# Editing a nanobody against holo-[acyl-carrier-protein] synthase

The surface this nanobody covered was a helical stretch of holo-[acyl-carrier-protein] synthase, from the Terrabacteria group, along with the loop and strands beside it. Leucines and aromatic rings lay there among charged side chains. Every structure and binding outcome here came from modelling, not measurement.

Target sequence: MIKGIGIDICQISRMSLDLYKKILTHEEILLYNDLKHEQRKKEFLAGRFSAKEAIYKALSALEKDIYMQDIVILYDDKNKPYVSKPIYKDKHIWISISHEKEYAIAQAIVESIEK

Starting nanobody, the first lead: QVQLQESGGGLVQAGGSLRLSCAASGRIFSGRSAGWYRQAPGKERELVATINADGDTDYADSVRGRFTIARDNAKNTVYLQMNSLNPEDTAVYYCNAVRSNEETGRFRYYWGQGTQVTVSS

Backbone model:
Amino acid sequence: MIKGIGIDICQISRMSLDLYKKILTHEEILLYNDLKHEQRKKEFLAGRFSAKEAIYKALSALEKDIYMQDIVILYDDKNKPYVSKPIYKDKHIWISISHEKEYAIAQAIVESIEK
Amino acid sequence: QVQLQESGGGLVQAGGSLRLSCAASGRIFSGRSAGWYRQAPGKERELVATINADGDTDYADSVRGRFTIARDNAKNTVYLQMNSLNPEDTAVYYCNAVRSNEETGRFRYYWGQGTQVTVSS
Repeated sequence: MIKGIGIDICQISRMSLDLYKKILTHEEILLYNDLKHEQRKKEFLAGRFSAKEAIYKALSALEKDIYMQDIVILYDDKNKPYVSKPIYKDKHIWISISHEKEYAIAQAIVESIEK
Repeated sequence: QVQLQESGGGLVQAGGSLRLSCAASGRIFSGRSAGWYRQAPGKERELVATINADGDTDYADSVRGRFTIARDNAKNTVYLQMNSLNPEDTAVYYCNAVRSNEETGRFRYYWGQGTQVTVSS
């Protein structure tokens, strides 16, 4: 059963590289640190910002105090982005992130987990 | 395939120092990012230190000022110098590298097997 849905769109040029410590956790900074080009760094930050905003919106009826630093997004063994934290016993957070030259967009779906 | 191998762990008294090394079987660290994680029993793995492609470093607050990450490109090795150790630093320490493919946007993770650090009071 779907318990929540969120979407967020972010203009990539809006991202200042100075924001990376506010948006990213230490685990995500490892991903960020291997990017060399400024445009790729901005795309990554915009994707993470939009994804974490989408997660917040999807959780808003269920979790009231969730912040950027509470959320960790990594890549699985198929190179798909996934939410590594937070982890719940009774629900799962699905995400998808896409970007084009000017914008990053992300969607989050919170689904209940049965036994 | 690329293999990461940590060494330099052991038992040390509080206030002591250790230097961890992470050697790679390929040219994975030359001019690229790396990091150190640690995991104490019953706790989640936490990031300890990072070094980026430009050589800039960052640290977890709990180790800042005590630990230093360094990279030796010629030896394809990353180091973690740990000073002023306390019992709360006891953990298995893992080195890590993350590599991006700019054409596909994909990331690949490389982890070592870990080295035990034990700090006695």

Residues are numbered sequentially along each chain, not by an antibody scheme, and all edits were made in the binder.

## R32Y and Y109M

With R32Y and Y109M made, the binder was predicted to bind worse than the current lead. Its R32, in CDR1, had formed a salt bridge with target D34. Its Y109, in CDR3, had rested against target L31 and Y75 and hydrogen-bonded to the Y75 backbone. The variant had no reliable pose, and either edit could have been responsible.

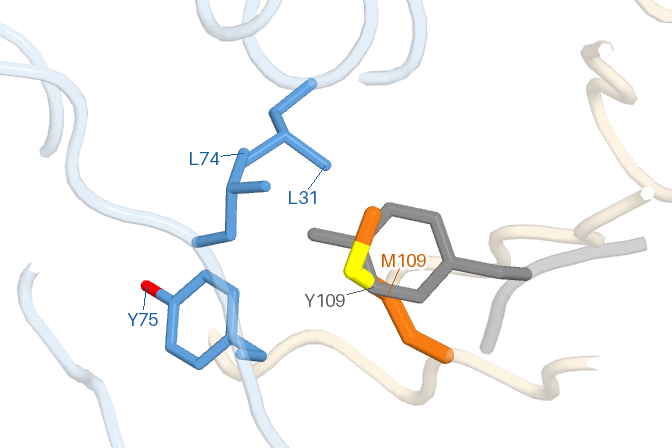
Y109M beside target L31, L74 and Y75, with the old side chain gray, the new one orange and target residues blue. The close-ups each come from a single predicted structure, whose polar contacts are dashed; the discussion ignores those that don't recur across predictions.

## S100D and F107H

Computationally, the binder carrying S100D and F107H compared unfavorably with the current lead. In CDR3, S100 had hydrogen-bonded to target D34, while F107 had nestled among target L31, L35, F44 and Y75. No dependable pose emerged. An acid beside an acid and a polar ring in a greasy patch were both plausible liabilities.

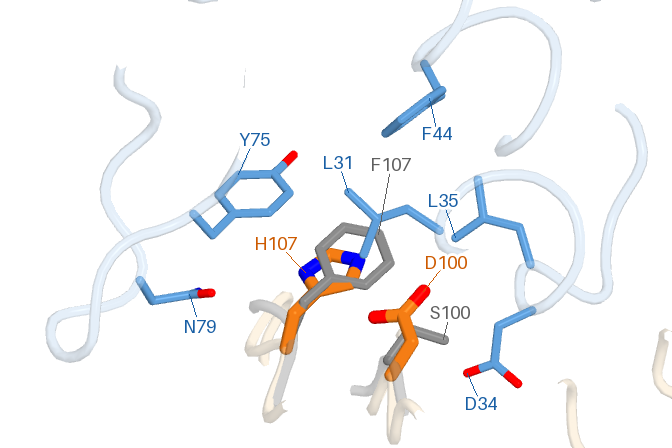
S100D and F107H near target L31, D34, L35, F44, Y75 and N79.

## A53G and D58E

Carrying A53G and D58E in CDR2, the binder was expected to attach about as firmly as the current lead. G53 gave up alanine's faint contact with target N33 and K36, while the longer E58 reached target K21 for a salt bridge. Elsewhere, binder S33 gained hydrogen bonds, but R99 lost its salt bridge and Y109 its hydrogen bond, perhaps evening things out. Neither edit was kept.

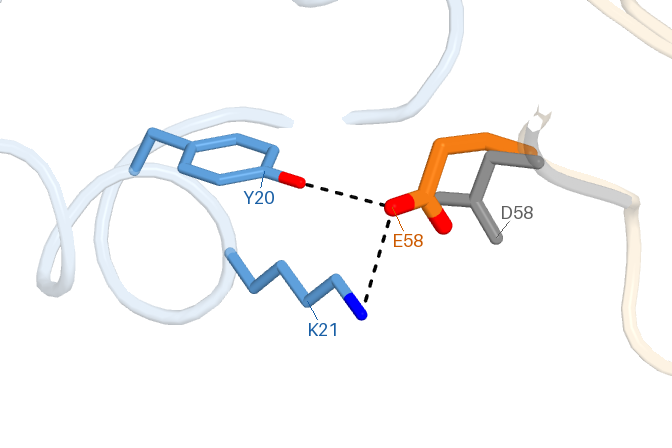
D58E beside target Y20 and K21.

## S33Y and T50M

S33Y and T50M made for a worse predicted binder. The small S33, in CDR1, had fitted against target N33 and D34, hydrogen-bonding to the latter, and T50, in CDR2, had touched target L30. The variant could not be placed with confidence. Tyrosine may have crowded the serine's spot, though neither edit was tried alone.

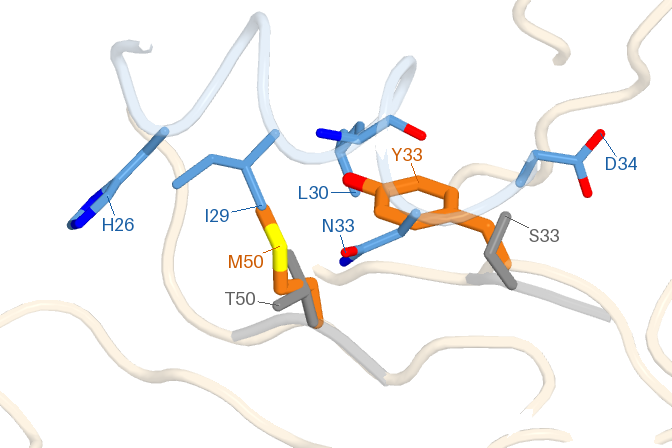
S33Y and T50M laid onto the earlier pose, near target H26, I29, L30, N33 and D34.

## A53T and R106I

The A53T and R106I variant was predicted to bind about as tightly as the current lead. T53 touched target D34 and made a backbone-to-backbone hydrogen bond with target N33, where alanine had made only glancing contact. In CDR3, I106 leaned on target N79 just as arginine had. The added contacts brought no clear benefit, and the lead stood.

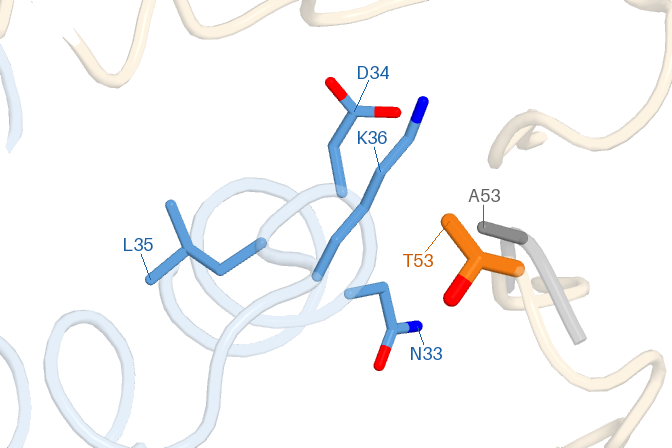
A53T beside target N33, D34, L35 and K36.

## R32Y

For R32Y alone, predicted binding went down, with no trustworthy pose. Tyrosine removed a positive charge from near target K36, but could not form arginine's salt bridge with target D34. That bridge apparently mattered more than any repulsion.

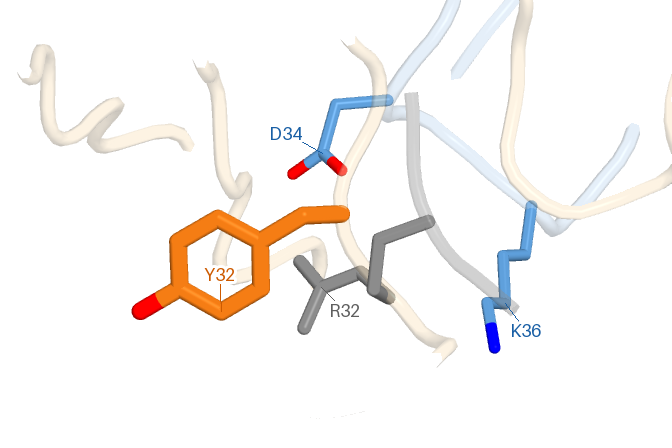
R32Y laid onto the earlier pose, near target D34 and K36.

## Y109L

With Y109L made, the binder was expected to bind worse than the current lead. Leucine kept the hydrophobic character that had suited target L31 and Y75, but lacked the ring and its hydroxyl. The model found no convincing pose, so the starting design may have depended on tyrosine's fit there.

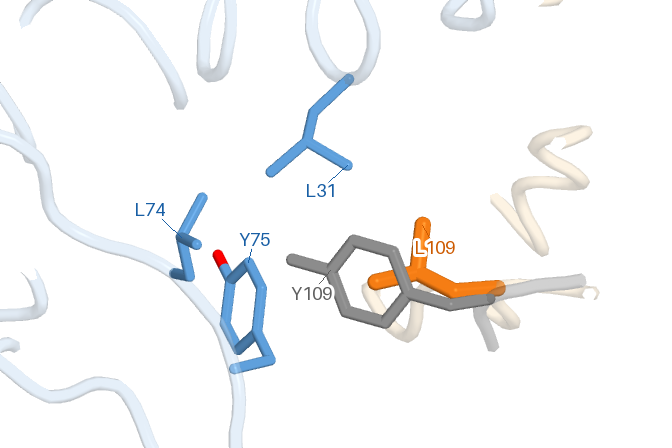
Y109L beside target L31, L74 and Y75.

## R32S

Computationally, the R32S binder compared unfavorably with the current lead, and its pose was uncertain. A small polar residue had now fared poorly here, as had a large aromatic one. The likely common cause was the missing charge opposite target D34.

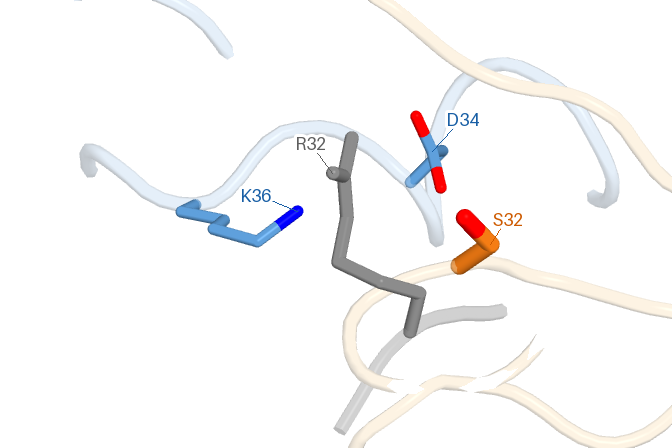
R32S beside target D34 and K36.

## S33P and Y109Q

Carrying S33P and Y109Q, the binder was predicted to attach less firmly, and it had no settled pose. Proline lacked both a hydroxyl and a backbone NH to offer target D34, while glutamine put a polar group where tyrosine had met target L31 and Y75. Either could have hurt.

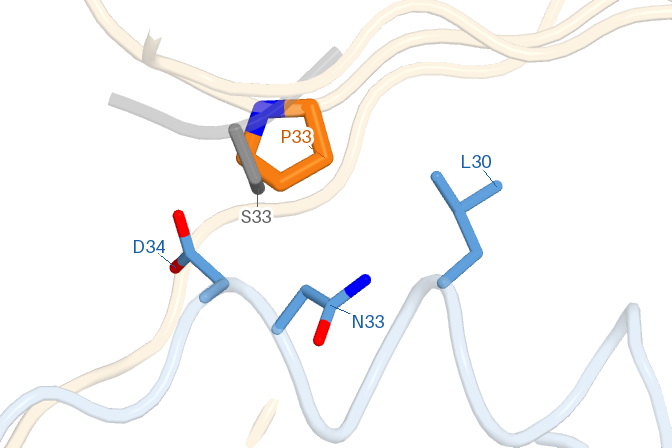
S33P beside target L30, N33 and D34.

## R32S and S100T

R32S with S100T made for a worse modelled binder, again without a reliable pose. Threonine retained a hydroxyl where S100 had bonded to target D34, but the arginine salt bridge was gone. Since R32S had fared poorly alone, this said little about S100T.

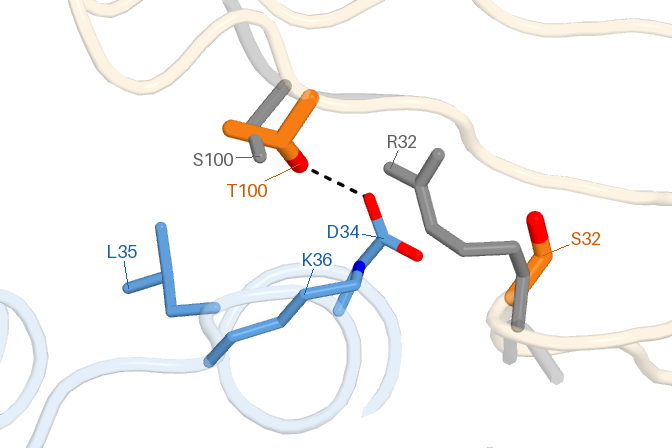
R32S and S100T near target D34, L35 and K36.

## S33D

The S33D variant was expected to bind less tightly than the current lead. It replaced a hydrogen-bond partner of target D34 with a second carboxylate. No dependable pose remained, plausibly because the two acids repelled each other.

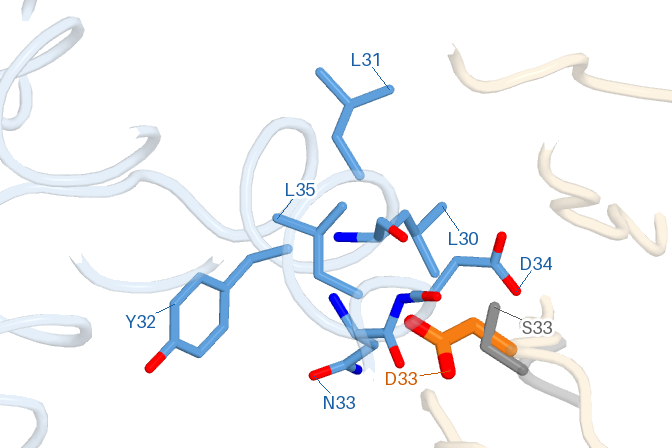
S33D laid onto the earlier pose, near target L30, N33 and D34.

## T50D and Y109F

For T50D with Y109F, predicted binding fell. Aspartate put a charge where threonine had touched the hydrophobic target L30, and phenylalanine kept the ring that had faced target L31 and Y75 but dropped its hydroxyl. With no credible pose, the two effects could not be separated.

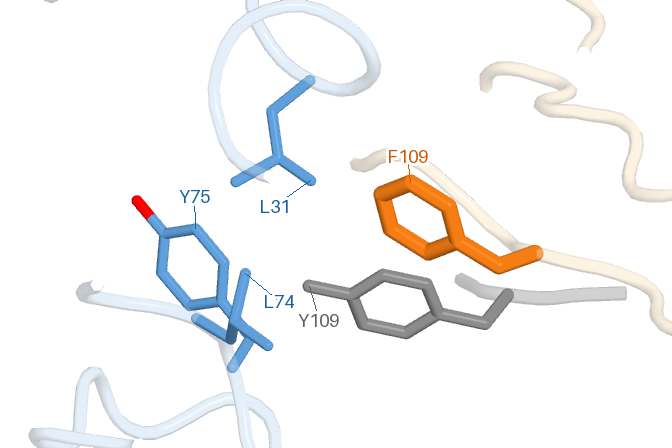
Y109F laid onto the earlier pose, near target L31, L74 and Y75.

## T50Y

With T50Y made, the binder was predicted to bind about equally well. Tyrosine lay against target I29 instead of L30, exchanging one hydrophobic neighbor for another. The position evidently had room for a ring, but the edit was not kept.

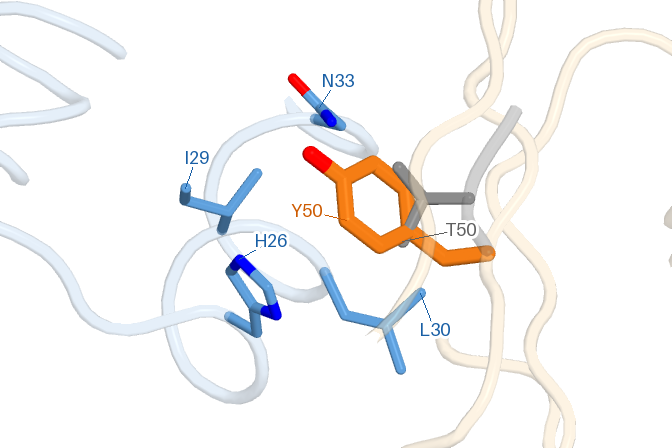
T50Y beside target H26, I29, L30 and N33.

## D58Y

Computationally, the D58Y binder compared very favorably with the current lead. Aspartate had only grazed target K21, whereas tyrosine settled against target H26, probably offering that ring a broad surface to pack on. In CDR3, E102 lost a hydrogen bond to target H37 but gained contact with target L35 and a backbone hydrogen bond to target R40. This design became the lead.

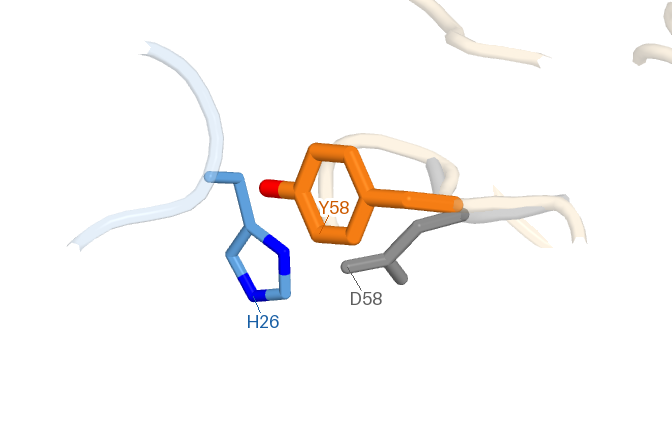
D58Y beside target H26, with the old binder laid onto the new pose.

## R108K and Y109L

Carrying R108K and Y109L, the binder was expected to attach more firmly, and it took over as the lead. K108, in CDR3, brushed target N79, where arginine had made no lasting contact. L109 kept tyrosine's packing against target L31 and Y75, and binder S33 gained hydrogen bonds to target L30 and D34.

Y109L alone had hurt the starting design. Y58 or K108 may have changed what the position needed, but the contacts did not show how.

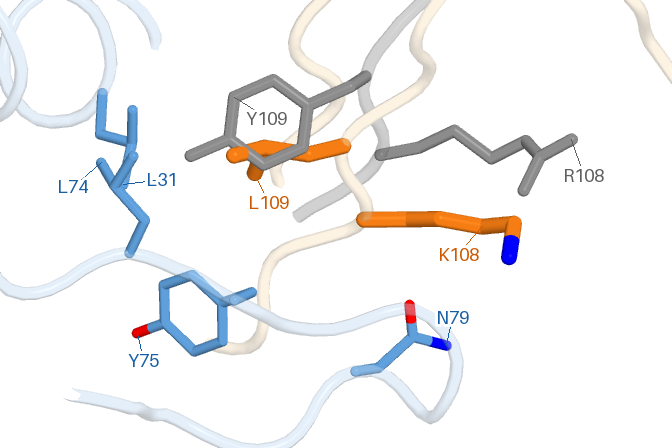
R108K and Y109L near target L31, L74, Y75 and N79.

## G31D and S33A

G31D and S33A made for a far worse predicted binder. In CDR1, D31 found no stable partner, just like the glycine before it. A33 kept a backbone hydrogen bond to target D34 but lost serine's bond to the target L30 backbone and its packing on D34. Framework R45 also lost its bond to target K85. The missing hydroxyl was a likely culprit, though S33A was never isolated.

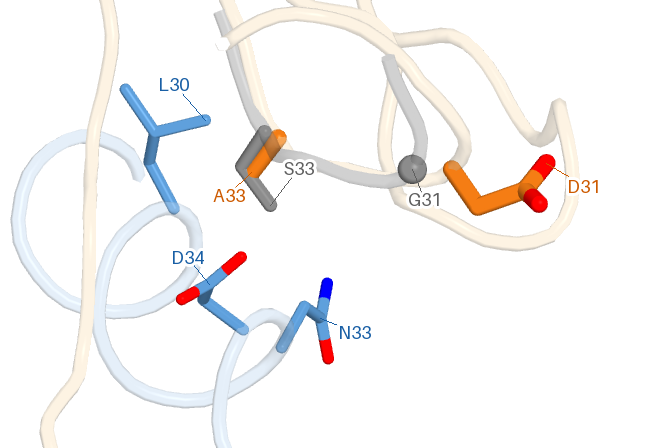
G31D and S33A near target L30, N33 and D34.

## G31D and R99E

The G31D and R99E variant was predicted to bind more tightly, and it became the lead. This time D31 made a backbone hydrogen bond to target K36. In CDR3, E99 only skimmed target D34, as arginine had in the current lead. Extra negative charge may have suited the nearby target K36 and R40, but neither edit could be credited alone.

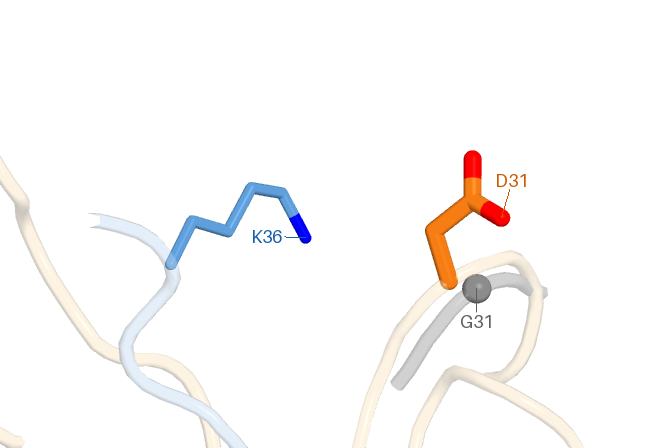
G31D beside target K36.

## Y58P and L109V

For Y58P with L109V, predicted binding dropped sharply, and the binder shifted position. P58 met target I5 instead of H26, and V109 left target L31 and Y75 for Y56 and D65. Binder S33 lost its hydrogen bonds to target L30 and D34. Shrinking two packing residues together probably loosened the original fit.

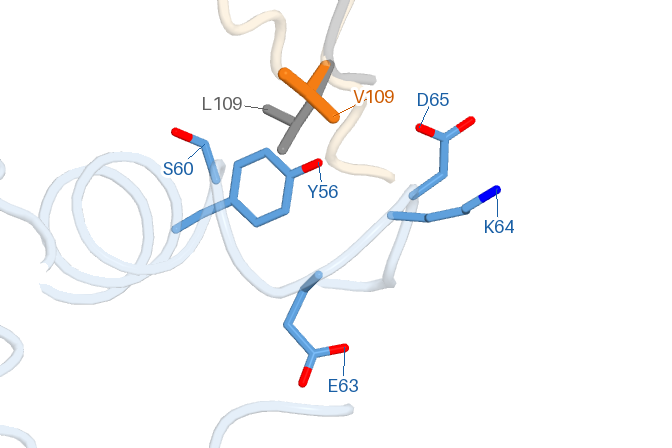
L109V near target Y56 and D65, with the old binder laid onto the new pose.

## What this target wanted

The best design carried G31D, D58Y, R99E, R108K and Y109L. It had a confidently modelled interface and was predicted to bind far better than the start.

Final sequence: QVQLQESGGGLVQAGGSLRLSCAASGRIFSDRSAGWYRQAPGKERELVATINADGDTYYADSVRGRFTIARDNAKNTVYLQMNSLNPEDTAVYYCNAVESNEETGRFKLYWGQGTQVTVSS

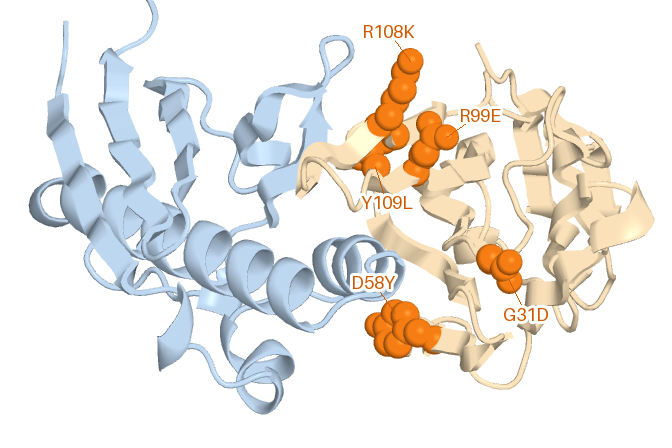
The final complex, with the target pale blue, the binder pale orange and side chains that differ from the start as orange spheres.

The predictions favored surrounding target D34 with a positive charge at binder position 32 and small hydrogen-bonding serines at 33 and 100. They also favored tyrosine at 58 against target H26, the clearest gain from a single edit.

Target L31, L35, F44 and Y75 formed a hydrophobic patch, covered by binder F107 with help from V98 and L109. Leucine at 109 was favored only alongside Y58 and K108. At the edge, binder D31, E102 and E103 hydrogen-bonded to target K36, H37 and R40, largely through backbone atoms.

The predictions argued against removing binder R32 or placing an acid at 33. Less certainly, because those edits came in pairs, they disfavored other replacements for S33, an acid at 50 or 100, polar residues at 107 or 109, and shrinking 58 and 109 together.